Edits to a minibinder against nucleoside diphosphate kinase

The target is nucleoside diphosphate kinase, an enzyme that transfers phosphate groups between nucleotides. Its sequence is: MEKTLIILKPDSIQRGLAGRIITRFEEKGLQIAAMKAMKVSKDLAEKHYAVHKGKPFYDRLVQYITSSPVIVIVLQGVNAITISRKMMGATFGSKAEPGTIRGDFGVSNSFNLIHGSDSPEAAAFEIGLYFKPEDLLTYERAAEKWIYDVSGGAPE

The target's site includes a stretch from H52 to L61 that mixes basic and hydrophobic side chains, a patch around T91, F92 and K95, and a polar loop from V107 to N112. The binder meets it with helix 1, the following loop, helix 3 and its C-terminus. All structures and changes in binding described here come from computation, with no measurement behind them. Each candidate is made from the best design so far, the incumbent, and compared with it. Edits always refer to binder residues.

The starting design is: SMEELIKEFAKEFFNYLLDEEYADKIEDEDSLKKHFEKFIAKNPKYESLLAVAEEILKQILEDIKEYRRDN

Computed backbone of the complex, before any changes:
């Protein structure tokens, strides 16, 4: 099962949207493999955003993610990276489609509620920044057979 | 130095685009150029950058694309 890192950013928590956002992922059929609330340190934020170091928006991103507590989540499922990013919507809330998290709850170019890993490589790196391997849970959901059709021998 | 001035400008201008909610409307150099000229008119310390506008606008446009893709 593919894993992705989700961060409910400070504005999601401060606006009281965390439960509504988590519910969307569960209702979609994505499985929670890990979850914690935390304050992101400057050092951790700089590692998370290292790919953007030297960019004009870098300091703003670091300040934003460190400004207030976040919730970090590992989701897993078939195509979890692509599916979760489609559910998030476009980066700018003003351009995000209705029905997406950002389109329904966000209006800002910068306060955009949520982060989701954009590739398998990014997901592995980001999960390793926030979680130890033993923090990631492996378990079968009772509803699994109603989420994936396995009649072809693999989850679909 | 010119390099330091460009770096300072890029940070302040990008923040201006986000603070004013303009970033979502930037599709090309032409749409960006209008905001660039307006921002410099309000911030005269950057006036010398008009001479190198084309290179700055190309870089800022790529920075916006990276921001959209990754955030």
């Amino acid at each position: 099962m593919e894993k992705t890192l989700i961060i409910l950013k400070p504005d999601s928590i401060q606006r009281g949207l965390a439960g509504r956002i988590i519910t969307r992922f569960e209702e979609k059929g994505l499985q929670i493999a890990a979850m914690k609330a935390m304050k992101v340190s400057k050092d951790l934020a700089e590692k998370h955003y290292a790919v953007h170091k030297g960019k004009p928006f870098y300091d703003r991103l670091v300040q934003y993610i460190t400004s207030s507590p976040v919730i970090v989540i590992v989701l897993q499922g078939v195509n979890a990276i692509t599916i979760s990013r489609k559910m998030m919507g476009a980066t700018f809330g003003s351009k995000a489609e209705p029905g997406t998290i950002r389109g329904d709850f966000g209006v800002s170019n910068s306060f955009n509620l949520i982060h989701g890993s954009d590739s398998p490589e990014a997901a592995a790196f980001e999960i390793g920044l926030y979680f130890k391997p033993e923090d990631l849970l492996t378990y079968e959901r009772a509803a699994e057979k109603w989420i994936y059709d396995v009649s072809g021998g693999a989850p679909e | 130095s010119m390099e330091e001035l460009i770096k300072e400008f890029a940070k302040e201008f990008f923040n201006y685009l986000l603070d004013e909610e303009y970033a979502d409307k930037i599709e090309d150099e032409d749409s960006l150029k209008k905001h660039f000229e307006k921002f410099i008119a309000k911030n005269p310390k950057y006036e010398s950058l008009l001479a190198v506008a084309e290179e700055i606008l190309k870089q800022i446009l790529e920075d916006i694309k990276e921001y959209r893709r990754d955030n």

The first candidate is D19E/R68G. D19 forms a salt bridge with target R60, while R68 lies against target F92, near the like-charged K95. The pair is predicted to impair binding. E19 keeps the bridge, but G68 retains only a backbone hydrogen bond to target T91. Lost packing and glycine's low helix propensity may be responsible.

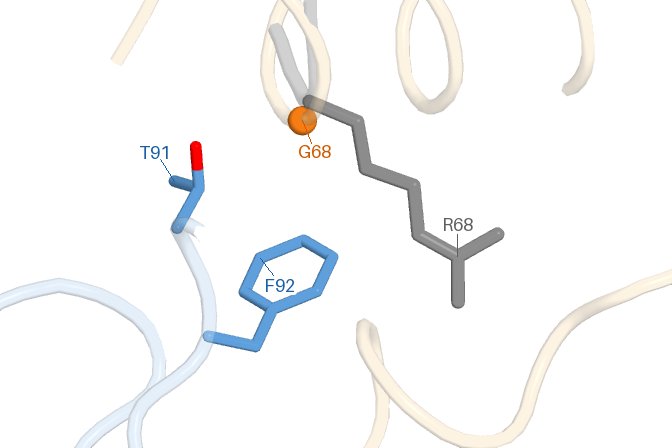
R68G beside target T91 and F92, with the old side chain gray, the new one orange and target residues blue. In every panel, a dashed line is a polar contact in that particular model; a bond that most other predictions lack is treated as absent in the text.

In E21L/Y67I, E21 starts out hydrogen-bonded to target S108 and N109, and Y67 rests on target F57, T91 and F92. The modelled interface deteriorates sharply, and the binder can no longer be placed with confidence. Removing a polar anchor and an aromatic ring together may be too much, though there are no reliable contacts to inspect.

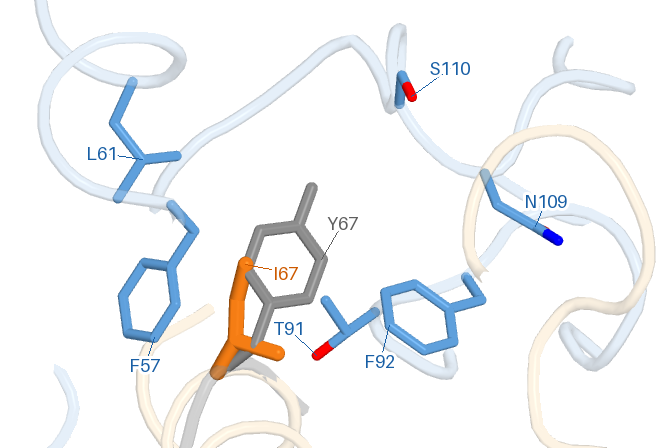
Y67I with target F57, L61, T91 and F92.

E21Q/R68K/N71Q revisits E21 and R68 and alters the terminal N71, which touches target L61 and bonds through its backbone to R102 and N112. This combination is predicted to improve binding and becomes the incumbent. Q21 still bonds to the backbone of target N109, K68 packs on target T91 and F92, and Q71 hydrogen-bonds to target K9 and N112. The longer terminal amide plausibly reaches partners that asparagine cannot, although no edit is isolated.

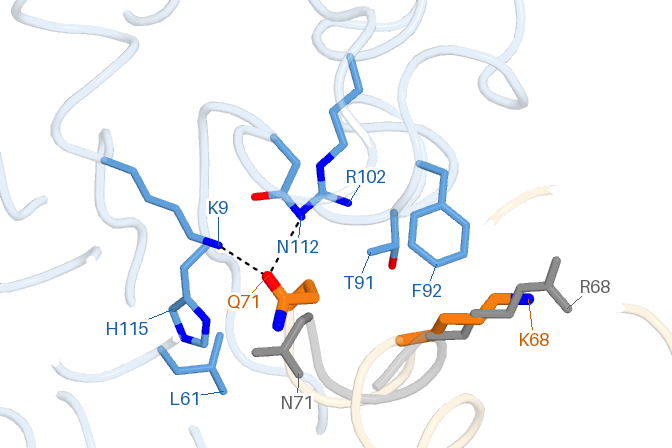
N71Q and R68K near target K9, T91, F92 and N112.

Next comes K11Y/F14Y/E27T. K11 pairs with target D59, F14 sits on target P56 and F57, and E27 pairs with target K95. A large loss of binding is predicted. Y14 preserves the ring's packing, but Y11 only grazes the target and T27 has no lasting contact, so the vanished salt bridges are a possible cause.

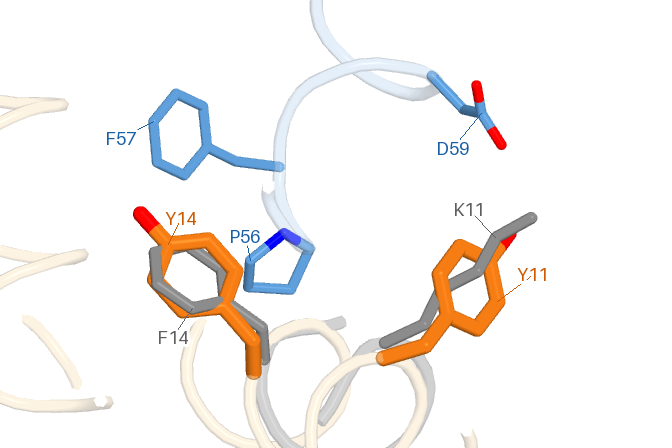
F14Y and K11Y with target P56, F57 and D59.

N15D/D70A changes N15, hydrogen-bonded to target R60, and D70, which bonds to target H52 but lies near the acidic D118. The edits are predicted to stabilize the complex and are carried forward. D15 now forms a salt bridge with R60, and A70 still packs on H52 while its backbone bonds to target H115. Added attraction and relieved repulsion may both help. The gain comes even though binder K11 loses its salt bridge.

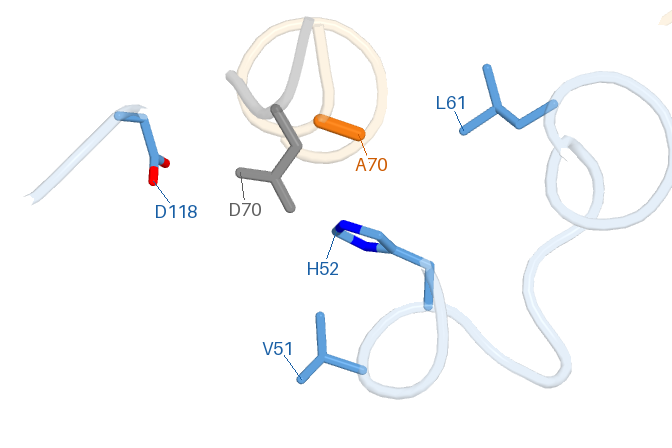
D70A near target H52 and D118.

Y22K/D63T replaces Y22, whose backbone bonds to target N109, and D63, which pairs with target K55. The modelled interface deteriorates. K22 makes no persistent contact, and T63 touches target P56 and F57 but cannot supply the charge. Either loss could account for the result.

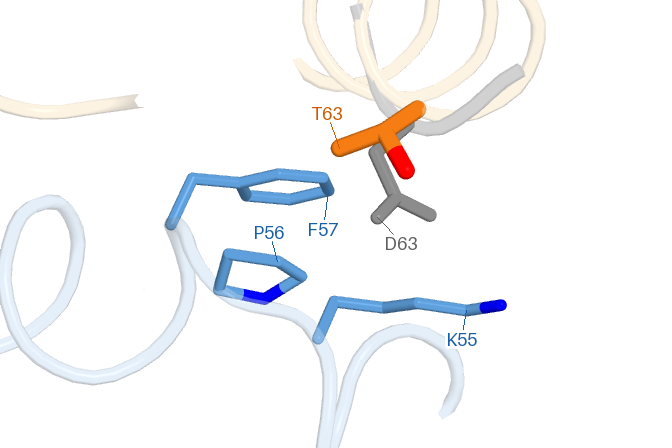
D63T with target K55, P56 and F57.

I6K/Y22K couples the same loop edit with one at I6, which has no regular contact with the target. It is predicted to impair binding. Neither lysine engages the target, and binder Q21 again loses its bond to the backbone of target N109. The tyrosine may help shape the loop, although I6K could also disturb the binder's fold.

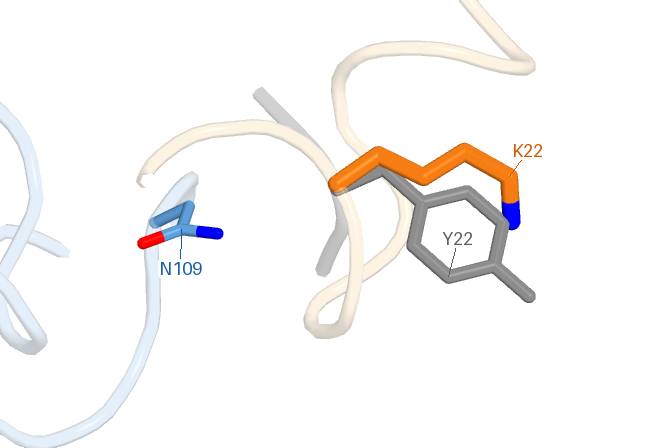
Y22K beside target N109.

In F14W/Q21D, F14 covers target P56 and F57, and Q21 bonds to the backbone of target V107 and N109. These edits are predicted to destabilize the complex. W14 keeps the same packing partners, whereas D21 falls out of contact. Aspartate is probably too short to reach a loop that both glutamate and glutamine engage.

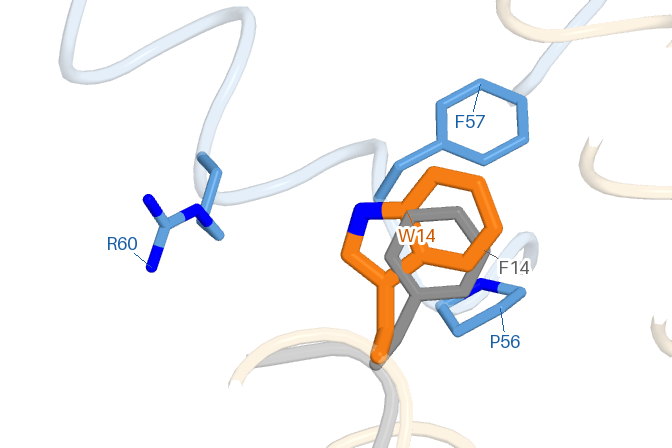
F14W with target P56, F57 and R60.

K11S/L18G shortens K11, which lies against target D59, and L18, which rests on target R60 and N109. Predicted binding is severely impaired. Both new residues scarcely meet the target, and binder Q21 and A23 lose their bonds to N109. Leucine may brace the end of helix 1 and thereby position the loop.

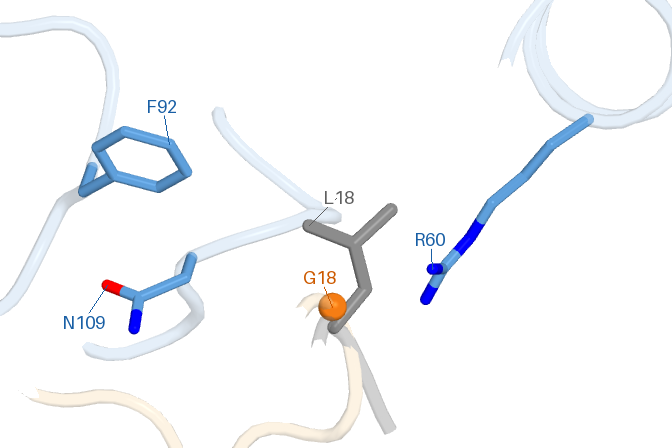
L18G near target R60, F92 and N109.

L18Q/D24E alters that leucine along with D24, which nestles against target F92, K95 and N109 and hydrogen-bonds to S94. The modelled interface deteriorates. Q18 bonds to target R60 but leaves N109, and E24 merely brushes K95. Since the charge is unchanged, position 24 seems to depend on aspartate's short reach.

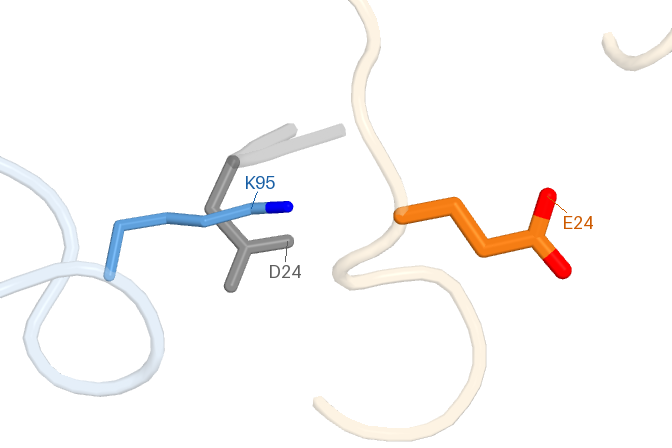
D24E beside target K95, with the old binder laid onto the new pose.

Before the edits A23F/E66Q, A23 fits against target F92 and N109, and E66 bonds to target H52 and pairs with K55. The candidate is predicted to destabilize the complex greatly. F23 touches only target F92, and Q66 only target F57. The bulky ring may push the loop off N109, while the neutral amide gives up the salt bridge.

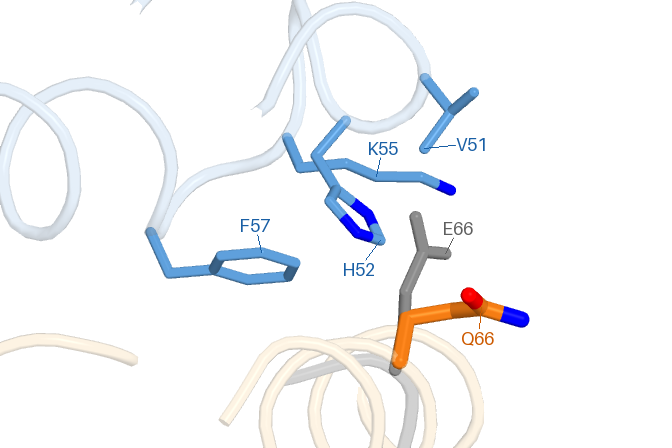
E66Q with target H52, K55 and F57.

Y22K/I64L/E66D changes Y22 at target N109, I64, which makes no consistent target contact, and E66 at target H52 and K55. It is predicted to impair binding. D66 keeps the bridge to K55 but loses H52, suggesting that length matters here alongside charge. K22 hardly reaches N109 and L64 stays clear of the target, so the cost may be shared.

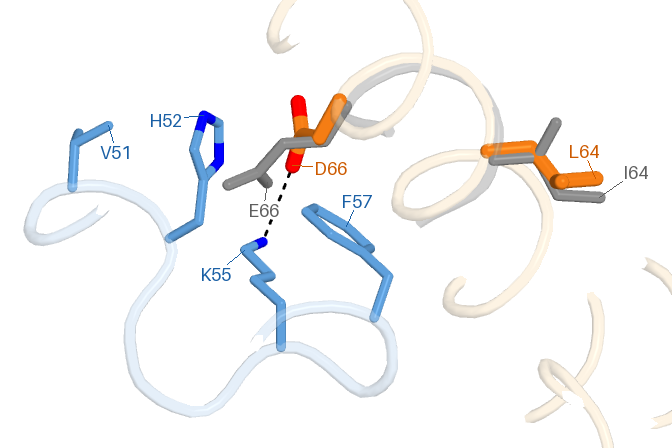
E66D and I64L, shown with target H52, K55 and F57.

D24I/Y67L/K68S replaces D24, with its bonds to target S94, K95 and N109, and Y67 and K68, which both lie on target T91 and F92. The modelled interface deteriorates. L67 retains most hydrophobic partners but loses T91, to which S68 now hydrogen-bonds. I24 disengages, so the missing polar network is a likely contributor.

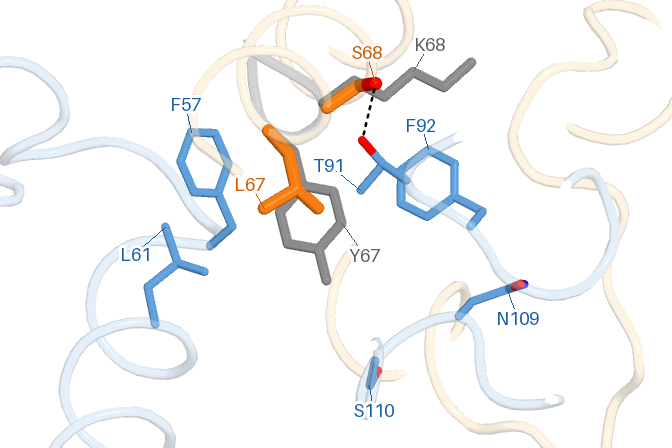
Y67L and K68S with target F57, L61, T91 and F92.

K38E/K68E reverses the charges of K38, on helix 2 and out of contact, and K68, on target T91 and F92. The reversals are predicted to destabilize the complex. E68 keeps that packing and E38 remains off the interface. Binder Q21 loses target N109, but the local contacts do not explain why.

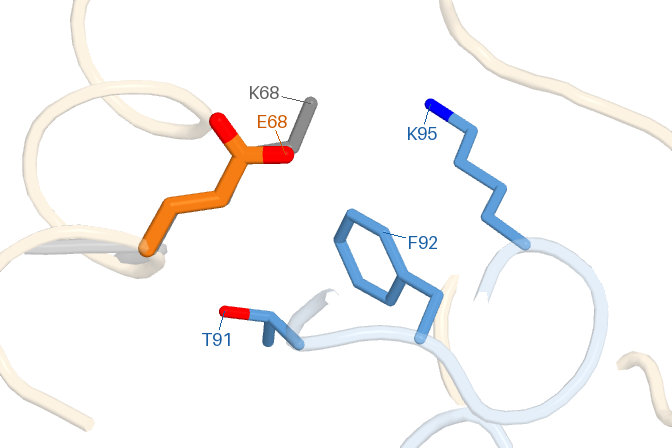
K68E near target T91, F92 and K95.

K11R/A23F/Q71L changes K11 at target D59, A23 at target F92 and N109, and Q71, which bonds to target K9, R102, N112, H115 and G116. A steep decline in binding is predicted. L71 gains broad packing, including target L61 and Y64, but loses the bonds to R102, H115 and G116. R11 leaves D59, and F23 again loses N109, which supports the idea that bulk displaces this loop.

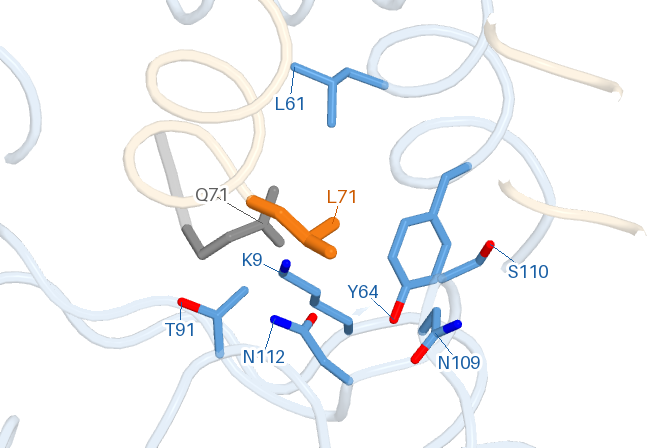
Q71L among target K9, L61, Y64, T91 and N112.

D15Q/D24K removes the acids that face target R60 and target F92, S94, K95 and N109, respectively. The modelled interface deteriorates markedly. Q15 makes only glancing contact with R60, and K24 with K95. A broken salt bridge, a lost hydrogen-bond network and a new positive charge beside K95 could all contribute.

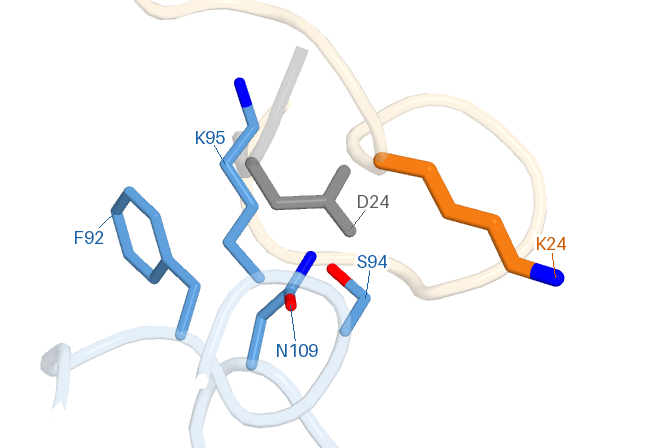
D24K with target F92, S94, K95 and N109.

The best design overall carries N15D/E21Q/R68K/D70A/N71Q. It is predicted to bind far better than the starting design, with a confidently modelled interface. Its sequence is: SMEELIKEFAKEFFDYLLDEQYADKIEDEDSLKKHFEKFIAKNPKYESLLAVAEEILKQILEDIKEYKRAQ

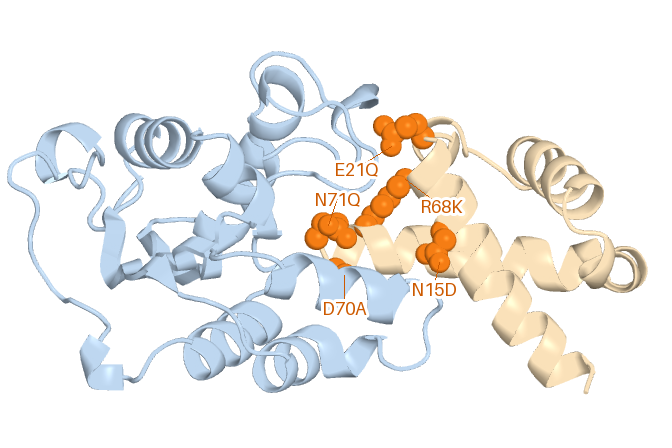
The final complex, with the target pale blue, the binder pale orange and the side chains that differ from the start as orange spheres.

With the caveat that every edit was tested alongside others, the predictions favor acids facing the target's basic residues: binder D15 and D19 at R60, D63 and E66 at K55, and E27 at K95. Position 66 appears to need glutamate's length to reach target H52 as well. Binder F14, L18 and Y67 supply hydrophobic packing on the surface formed by target P56, F57, R60, L61 and F92, and lysine is favored at binder positions 11 and 68.

Around target N109, the predictions favor a closely fitted binder loop, with a long polar side chain at 21, tyrosine at 22, a small residue at 23 and aspartate at 24. At the binder's C-terminus they favor alanine at 70 and a hydrogen-bonding glutamine at 71. They argue against an acid near target D118, bulk at binder position 23, glycine in place of packing side chains, and trading the polar anchors for hydrophobic ones.